Student: The target is the ATP synthase delta subunit from a Vulcanimicrobiota bacterium.

Target sequence: MANETLARRYAQAVFSLAQEQGVVDRVGRDLETLRDAILLDAQTRAFFVAPVIDRKGKECALTASFSGKTEELALHAVLLLVRKRREPLLAEVVKQYGELEMQARGARPLTITSALELSPRQLDELVKELEQHYATHFEVKHKVDPQLIGGVRIMMGDRRIDGSVAGRLDELSRVLFGATT

Starting nanobody, numbered sequentially: QVQLQESGGGLVQAGGSLRLSCTTSGRTDGLYVVSWFRQAPGEEREFVGAIRWYSGYTYYADSVKGRFTISRDNAKNTFYLQMNSLKTEDTAVYYCAASNSYSYYGRERDYDYWGQGTQVTVSS

A model of the two together, with the target as the first chain:
């Protein structure tokens, strides 16, 4: 909660500057690249978050690795996290930047989790029903979780879809999934 | 392996109309969305609009809403961008793009397949 709020502040600052410079998509891409380069490799992640490594050493290594390879604004955002000892926020800052991009397009995030794989047609019809019901354009992520109890979980941002809509969606999902067992 | 080919670009006077086509071929049964982007010299590719493969739901950037329309000819695996009331600011290379994942479709970086582009020039 507090970490999400602080990460949003960093993301908003970076996003505003990216808008002024006309590089919103490039900065978004490069933030994702930096996040993945730093956090997916265990040794690099350990270096990045280690409190015993001095800040100037981290900044120097990151600059040597990424300067000239990414938008300078994206690199400077990561360096700012290092200077402020906020390295653990990197993933959340990148997430919050993507949500700001989505908001700027007038879209809302939708996450669909299903116990079984959904076909492109099934997903498309489900999303169409939700967009008509909420009169909102959604940008959608689909996940399969075989441990899910029930057929489908739908999250609009952090909020699970309520019971009245869930009743319609349960019926639709039963039609879409069929009786596979 | 999806191939995309744009056609229909050209020179048109401001206020005029033009229709672009995007023909899809190859393994299209896994596609979720087809989109149009455009790129003026020295700028990022800009989202223009998208159409979902199965439902036909369309979504447009504010800069073109009301002037541009995306449609699909289901029989031909062809998508169209009808551009009306063209302005000199619409001058760009236009690209169609497609994704085989259900992902955010307002961002250039979310697309796996791209056509080579077709030039549209709007004269004053």
């Amino acid at each position: 909660m507090a970490n999400e709020t602080l990460a949003r502040r960093y993301a908003q600052a970076v996003f505003s500057l990216a808008q002024e410079q006309g590089v919103v998509d490039r900065v978004g891409r490069d933030l994702e690249t930096l996040r993945d380069a730093i956090l997916l490799d265990a040794q690099t992640r350990a270096f990045f978050v280690a409190p015993v490594i001095d800040r100037k050493g981290k900044e120097c290594a990151l600059t040597a690795s990424f300067s000239g390879k990414t938008e300078e604004l994206a690199l400077h955002a990561v360096l700012l996290l290092v200077r402020k000892r906020r390295e653990p926020l990197l993933a959340e800052v990148v997430k919050q930047y993507g949500e700001l991009e989505m908001q700027a397009r007038g879209a809302r995030p939708l996450t669909i989790t299903s116990a079984l794989e959904l076909s492109p047609r099934q997903l498309d019809e489900l999303v169409k029903e939700l967009e008509q019901h909420y009169a909102t354009h959604f940008e959608v992520k689909h996940k399969v979780d075989p441990q899910l109890i029930g057929g489908v979980r739908i999250m609009m941002g952090d909020r699970r879809i309520d019971g009245s809509v869930a009743g319609r969606l349960d019926e639709l999902s039963r039609v879409l999934f069929g009786a596979t067992t | 392996q999806v191939q995309l080919q744009e056609s229909g670009g050209g020179l048109v006077q401001a206020g005029g109309s033009l229709r672009l086509s995007c023909t899809t071929s190859g393994r299209t049964d896994g596609l979720y969305v087809v989109s149009w982007f455009r790129q003026a010299p020295g700028e990022e590719r800009e989202f223009v609009g998208a159409i979902r493969w199965y439902s036909g739901y369309t979504y447009y950037a504010d800069s073109v809403k009301g002037r541009f329309t995306i449609s699909r000819d289901n029989a031909k695996n062809t998508f169209y961008l009808q551009m009306n009331s063209l302005k000199t600011e619409d001058t760009a290379v236009y690209y169609c793009a497609a994704s085989n994942s259900y992902s955010y479709y307002g961002r250039e970086r979310d697309y796996d397949y791209w056509g080579q582009g077709t030039q549209v020039t709007v004269s004053s």

All structures and effects here are computed predictions, with no binding measurements behind them.

What happens on changing the binder's tyrosine 59 to aspartate, in CDR2?

Tutor: Predicted affinity is lower. Tyr59 hydrogen-bonds to the backbone of target Arg105 and rests against target His137. Aspartate, probably too short to reach them, holds no lasting contact, and binder Tyr102 also loses touch with target Val127. The starting design remains the baseline.

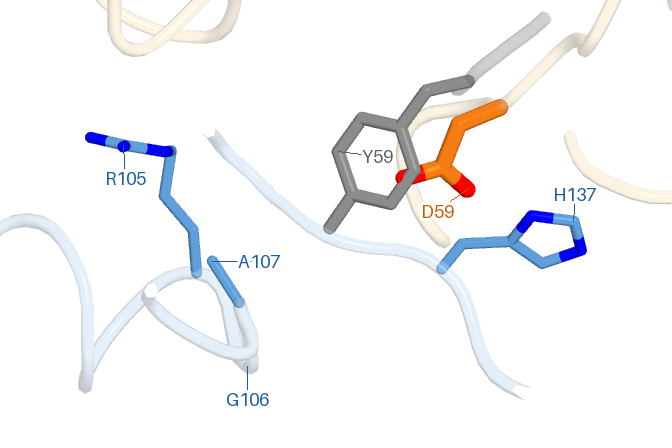
Tyrosine 59 to aspartate, with the old side chain gray, the new one orange and target residues, including Arg105 and His137, blue. Each close-up shows one of several predicted models, with close polar atoms joined by dashes; only those that persist from model to model count as bonds in the text.

Student: What about arginine 107 to tyrosine, in CDR3?

Tutor: This substitution is predicted to impair binding. Arg107 forms salt bridges with target Glu32 and Glu101, which a neutral ring cannot do. That loss is a plausible cause, though the candidate's placement is too uncertain to describe new contacts.

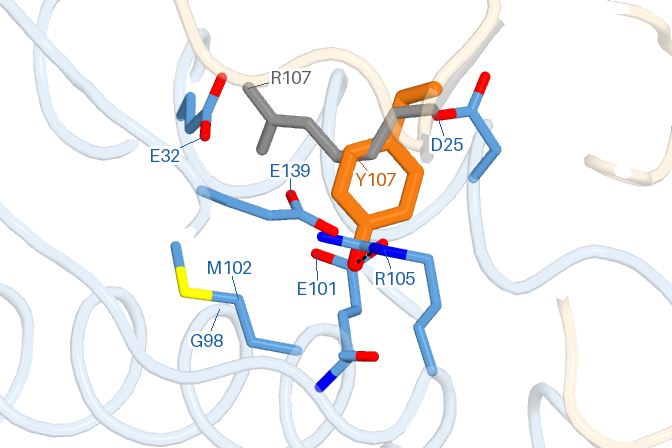
Arginine 107 to tyrosine, near target Glu32, Glu101 and Arg105.

Student: And tyrosine 54 to phenylalanine, in CDR2?

Tutor: Predicted binding is essentially unchanged. Either ring lies against target Pro120, Arg121 and Asp124, and the hydrogen bond to Asp124 survives because it comes from the binder's backbone. The hydroxyl appears dispensable, but the baseline keeps tyrosine.

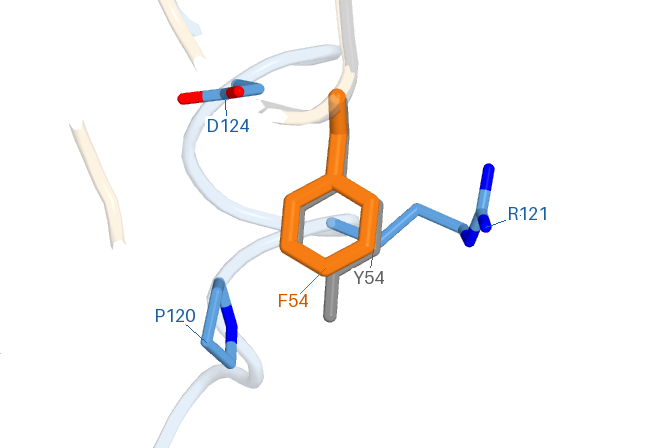
Tyrosine 54 to phenylalanine, beside target Pro120, Arg121 and Asp124.

Student: In CDR1, how does tyrosine 32 to aspartate fare?

Tutor: Predicted affinity is much lower. Tyr32 covers target Pro120 and Leu123, whereas the aspartate candidate has no reliable placement. A likely reason is that this nonpolar patch offers a carboxylate nothing in return for shedding its water.

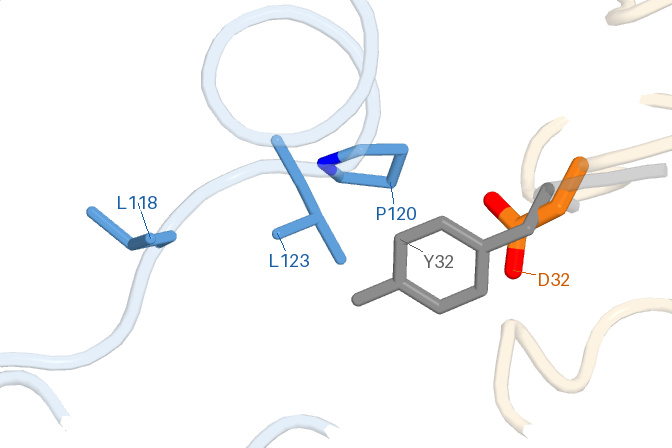
Tyrosine 32 to aspartate, with target Leu118, Pro120 and Leu123.

Student: What follows from changing the binder's glycine 106 to glutamate, in CDR3?

Tutor: Predicted binding is reduced. The glycine only grazes target Arg105 and Glu139, and where glutamate would sit is unclear. It might crowd the site, repel Glu139 or restrict the loop's backbone; the contacts cannot distinguish these possibilities.

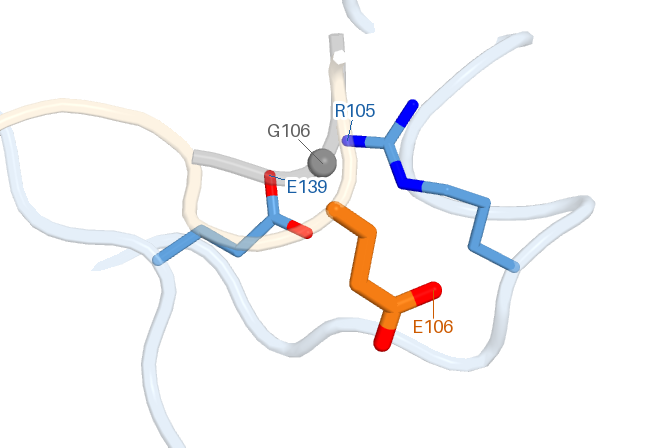
Glycine 106 to glutamate, near target Arg105 and Glu139.

Student: Back in CDR1, what about tyrosine 32 to isoleucine?

Tutor: Predicted affinity is about the same, so tyrosine stays. Isoleucine keeps the contact with target Pro120 but not Leu123. Elsewhere, binder Tyr59 loses its hydrogen bond to target Arg105, and binder Tyr104 its packing against target Glu139. Set beside aspartate, this suggests that position 32 needs nonpolar surface more than a ring.

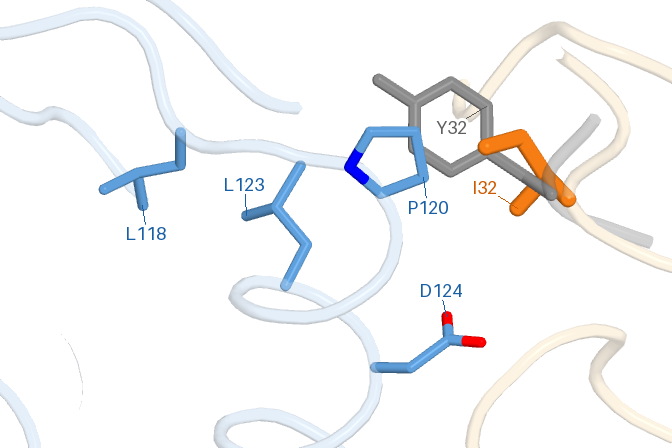
Tyrosine 32 to isoleucine, beside target Pro120 and Leu123.

Student: How about tyrosine 104 to leucine, in CDR3?

Tutor: There is little change in predicted binding, and the baseline stands. Tyr104 sits against target Met102, Glu139 and Val140, while leucine merely brushes Glu139. The ring's packing therefore seems to contribute little.

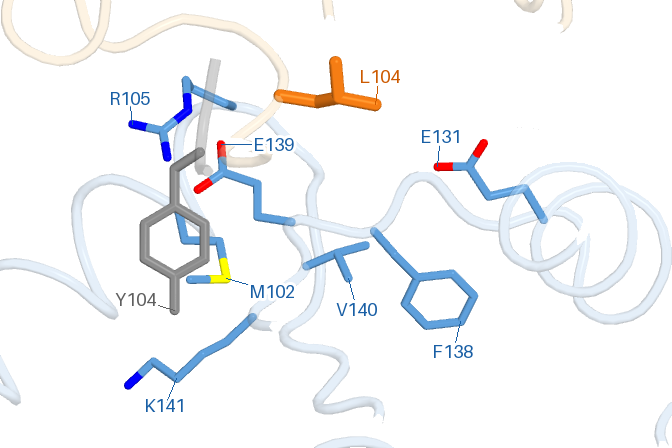
Tyrosine 104 to leucine, with target Met102, Glu139 and Val140.

Student: What does serine 55 to aspartate do in CDR2?

Tutor: It is predicted to impair binding severely. Ser55 hydrogen-bonds to target Asp124 through both backbone and hydroxyl, and touches target Lys128. No dependable arrangement emerges with aspartate. Replacing a hydrogen-bond donor with a negative charge next to Asp124 probably turns attraction into repulsion, despite the nearby lysine.

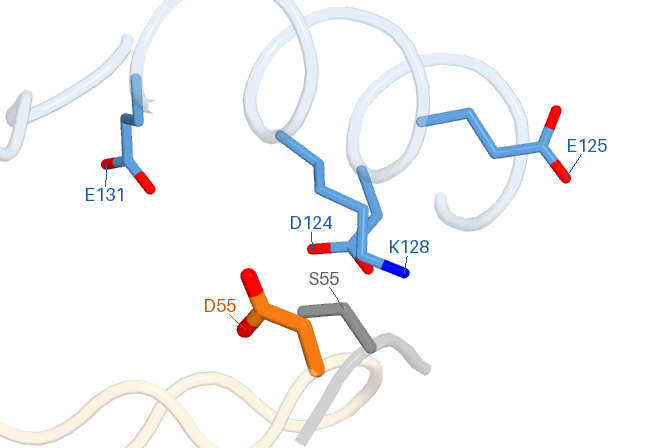
Serine 55 to aspartate, near target Asp124 and Lys128.

Student: And tyrosine 105 to glycine, in CDR3?

Tutor: Predicted binding is improved, and this candidate becomes the baseline. Tyr105 only skims target His137, Phe138 and Glu139; glycine retains a faint contact with Glu139. Binder Tyr102 trades target Val127 for His142, binder Tyr104 stops packing against target Met102 and Glu139, and binder Asp110 approaches the similarly charged Glu139. These shifts do not explain the gain, though glycine may let the loop settle more comfortably.

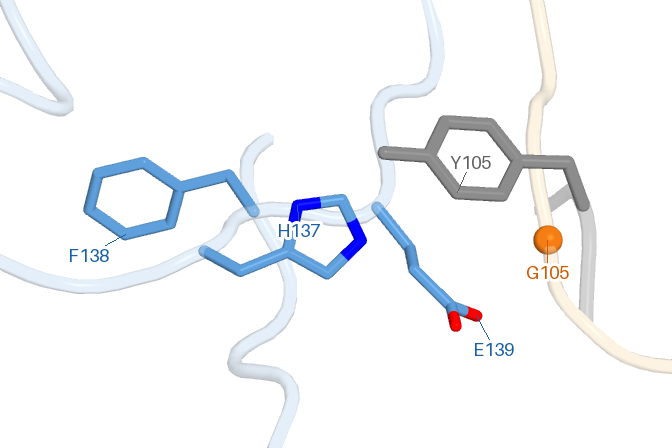
Tyrosine 105 to glycine, beside target His137, Phe138 and Glu139.

Student: On that baseline, what about tyrosine 57 to arginine, in CDR2?

Tutor: Predicted affinity is higher, so Arg57 joins Gly105 in the baseline. Tyrosine simply rests against target Glu131, whereas arginine forms a salt bridge with it and lies along target Lys128. Pairing the charges plausibly accounts for the gain, although other contacts shift too. Binder Tyr102 gains a hydrogen bond to target Asp124 and packing against Asp124 and Val127 while leaving His142, and binder Ser55 loses its side-chain bond to Asp124.

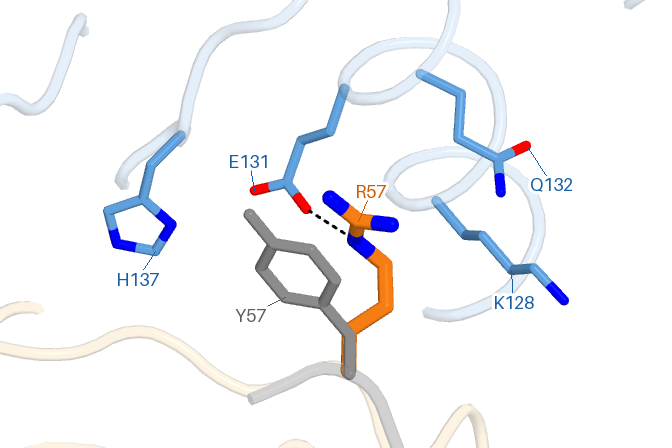
Tyrosine 57 to arginine, with target Lys128 and Glu131.

Student: How does tyrosine 104 to phenylalanine compare?

Tutor: Predicted binding holds about level, and tyrosine is retained. In this baseline Tyr104 has only glancing contacts with target residues His137 to Val140. Phenylalanine settles against His137, while binder Tyr102 loses its packing against target Asp124. As with leucine, the exact side chain seems unimportant.

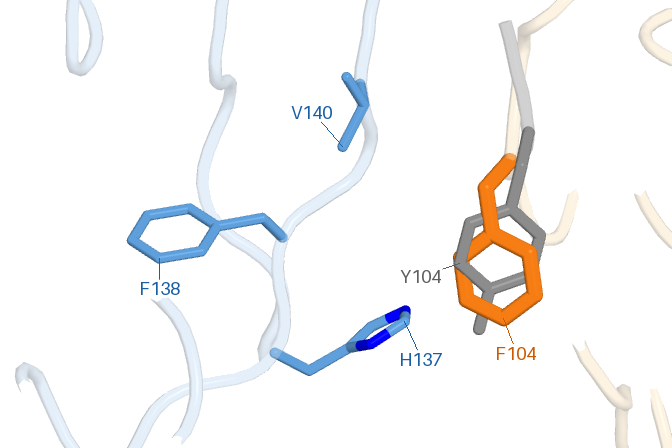
Tyrosine 104 to phenylalanine, near target His137, Phe138 and Val140.

Student: What happens with arginine 107 to phenylalanine?

Tutor: This candidate has lower predicted affinity. The ring lies against target Glu101, Met102 and Arg105, and binder Tyr104 gains a backbone hydrogen bond with target Val140. Apparently neither makes up for losing the salt bridges to target Glu32 and Glu101.

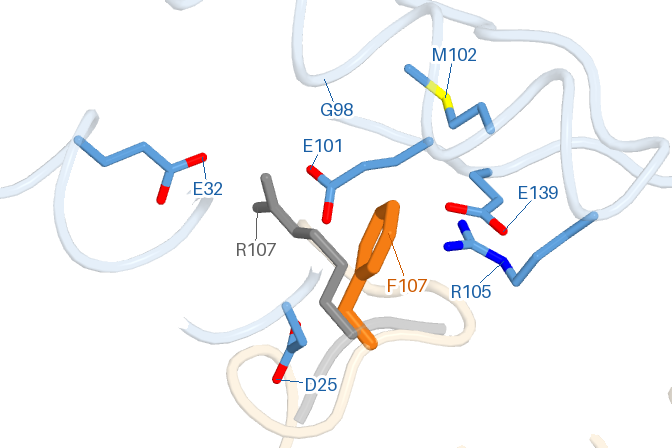
Arginine 107 to phenylalanine, with target Glu32, Glu101, Met102 and Arg105.

Student: And arginine 107 to glutamine?

Tutor: Predicted binding is reduced, so arginine stays. Glutamine touches target Arg105 but forms neither salt bridge. Binder Tyr104 gains packing against target Val140, while binder Tyr102 leaves target Val127. Tyrosine, phenylalanine and glutamine all lack positive charge, which suggests that the charge matters here, even with target Arg105 close by.

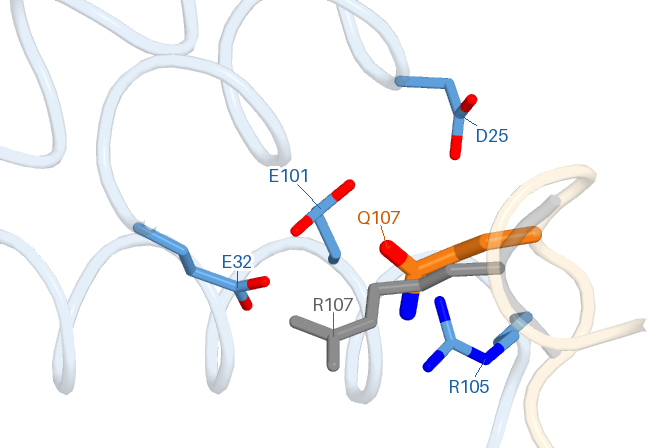
Arginine 107 to glutamine, near target Glu32, Glu101 and Arg105.

Student: What about the binder's serine 101 to asparagine, in CDR3?

Tutor: It leaves predicted affinity roughly where it is and is not carried forward. Neither polar side chain makes a persistent contact with the target, which fits a neutral outcome.

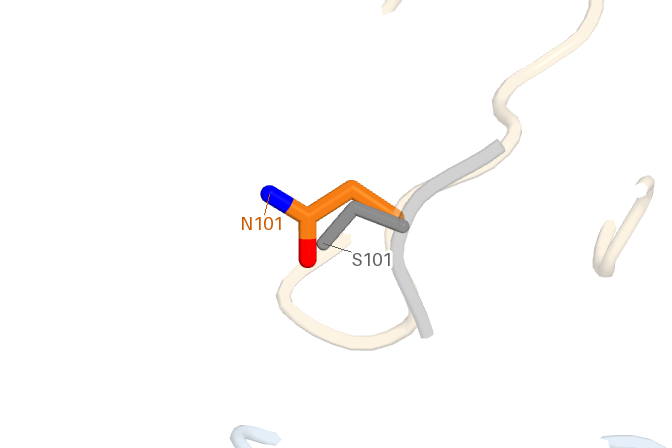
Serine 101 to asparagine, with no target residue close enough to draw.

Student: How does leucine 31 to asparagine fare, in CDR1?

Tutor: The substitution is predicted to improve binding and enters the baseline. Neither residue steadily contacts the target, so any effect is presumably indirect, perhaps through loop shape. Elsewhere, binder Tyr102 gains a hydrogen bond to the backbone of target Asp124, and the backbones of binder Tyr104 and target Val140 form another. That second bond also appears with Phe107, so it does not guarantee a gain.

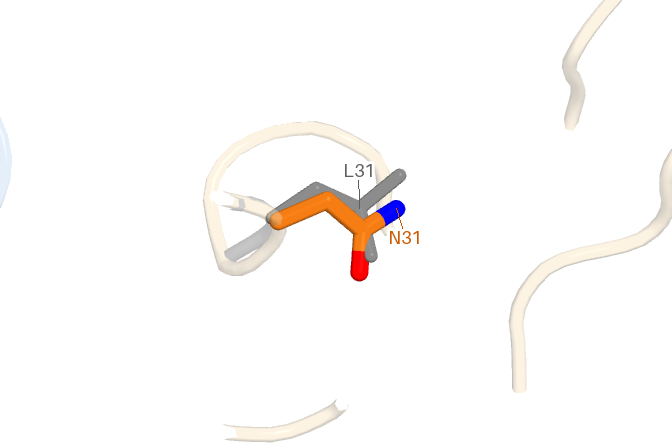
Leucine 31 to asparagine, with no target residue near enough to show.

Student: Which candidate is best overall?

Tutor: The one combining tyrosine 105 to glycine, tyrosine 57 to arginine and leucine 31 to asparagine. Its predicted binding is greatly improved over the start, and its interface is modelled with moderate confidence.

Its sequence: QVQLQESGGGLVQAGGSLRLSCTTSGRTDGNYVVSWFRQAPGEEREFVGAIRWYSGRTYYADSVKGRFTISRDNAKNTFYLQMNSLKTEDTAVYYCAASNSYSYGGRERDYDYWGQGTQVTVSS

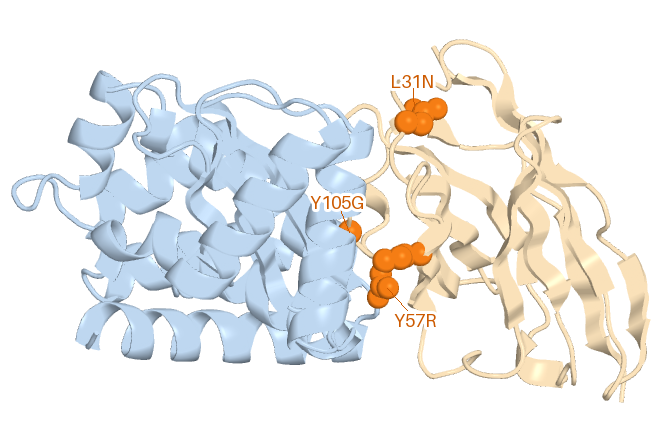
The whole final complex, with the target pale blue, the binder pale orange and side chains that differ from the start as orange spheres.

Student: So what does this target want from a binder?

Tutor: The predictions favor positive side chains facing its acidic helices. Binder Arg107 pairs with target Glu32 and Glu101, and binder Arg57 with target Glu131. Binder Arg52 also reaches Glu131, and binder Arg109 bridges to target Asp25, Glu32 and Glu101, though no substitution tests those two positions.

They also favor nonpolar surface around target Pro120, with tyrosine or isoleucine at binder position 32 and either tyrosine or phenylalanine at 54. Binder Tyr59 suits the reach to target Arg105 and His137, and a small neutral residue, binder Ser55, suits target Asp124. Binder Tyr102, also untested, lies against target Leu123, Val127 and Val140 and hydrogen-bonds to Asp124. Binder position 104 tolerates leucine or phenylalanine, while glycine at 105 and asparagine at 31 seem to help indirectly.

The predictions argue against neutral replacements for binder Arg107 and against acidic side chains at binder positions 59, 106 and especially 32 and 55.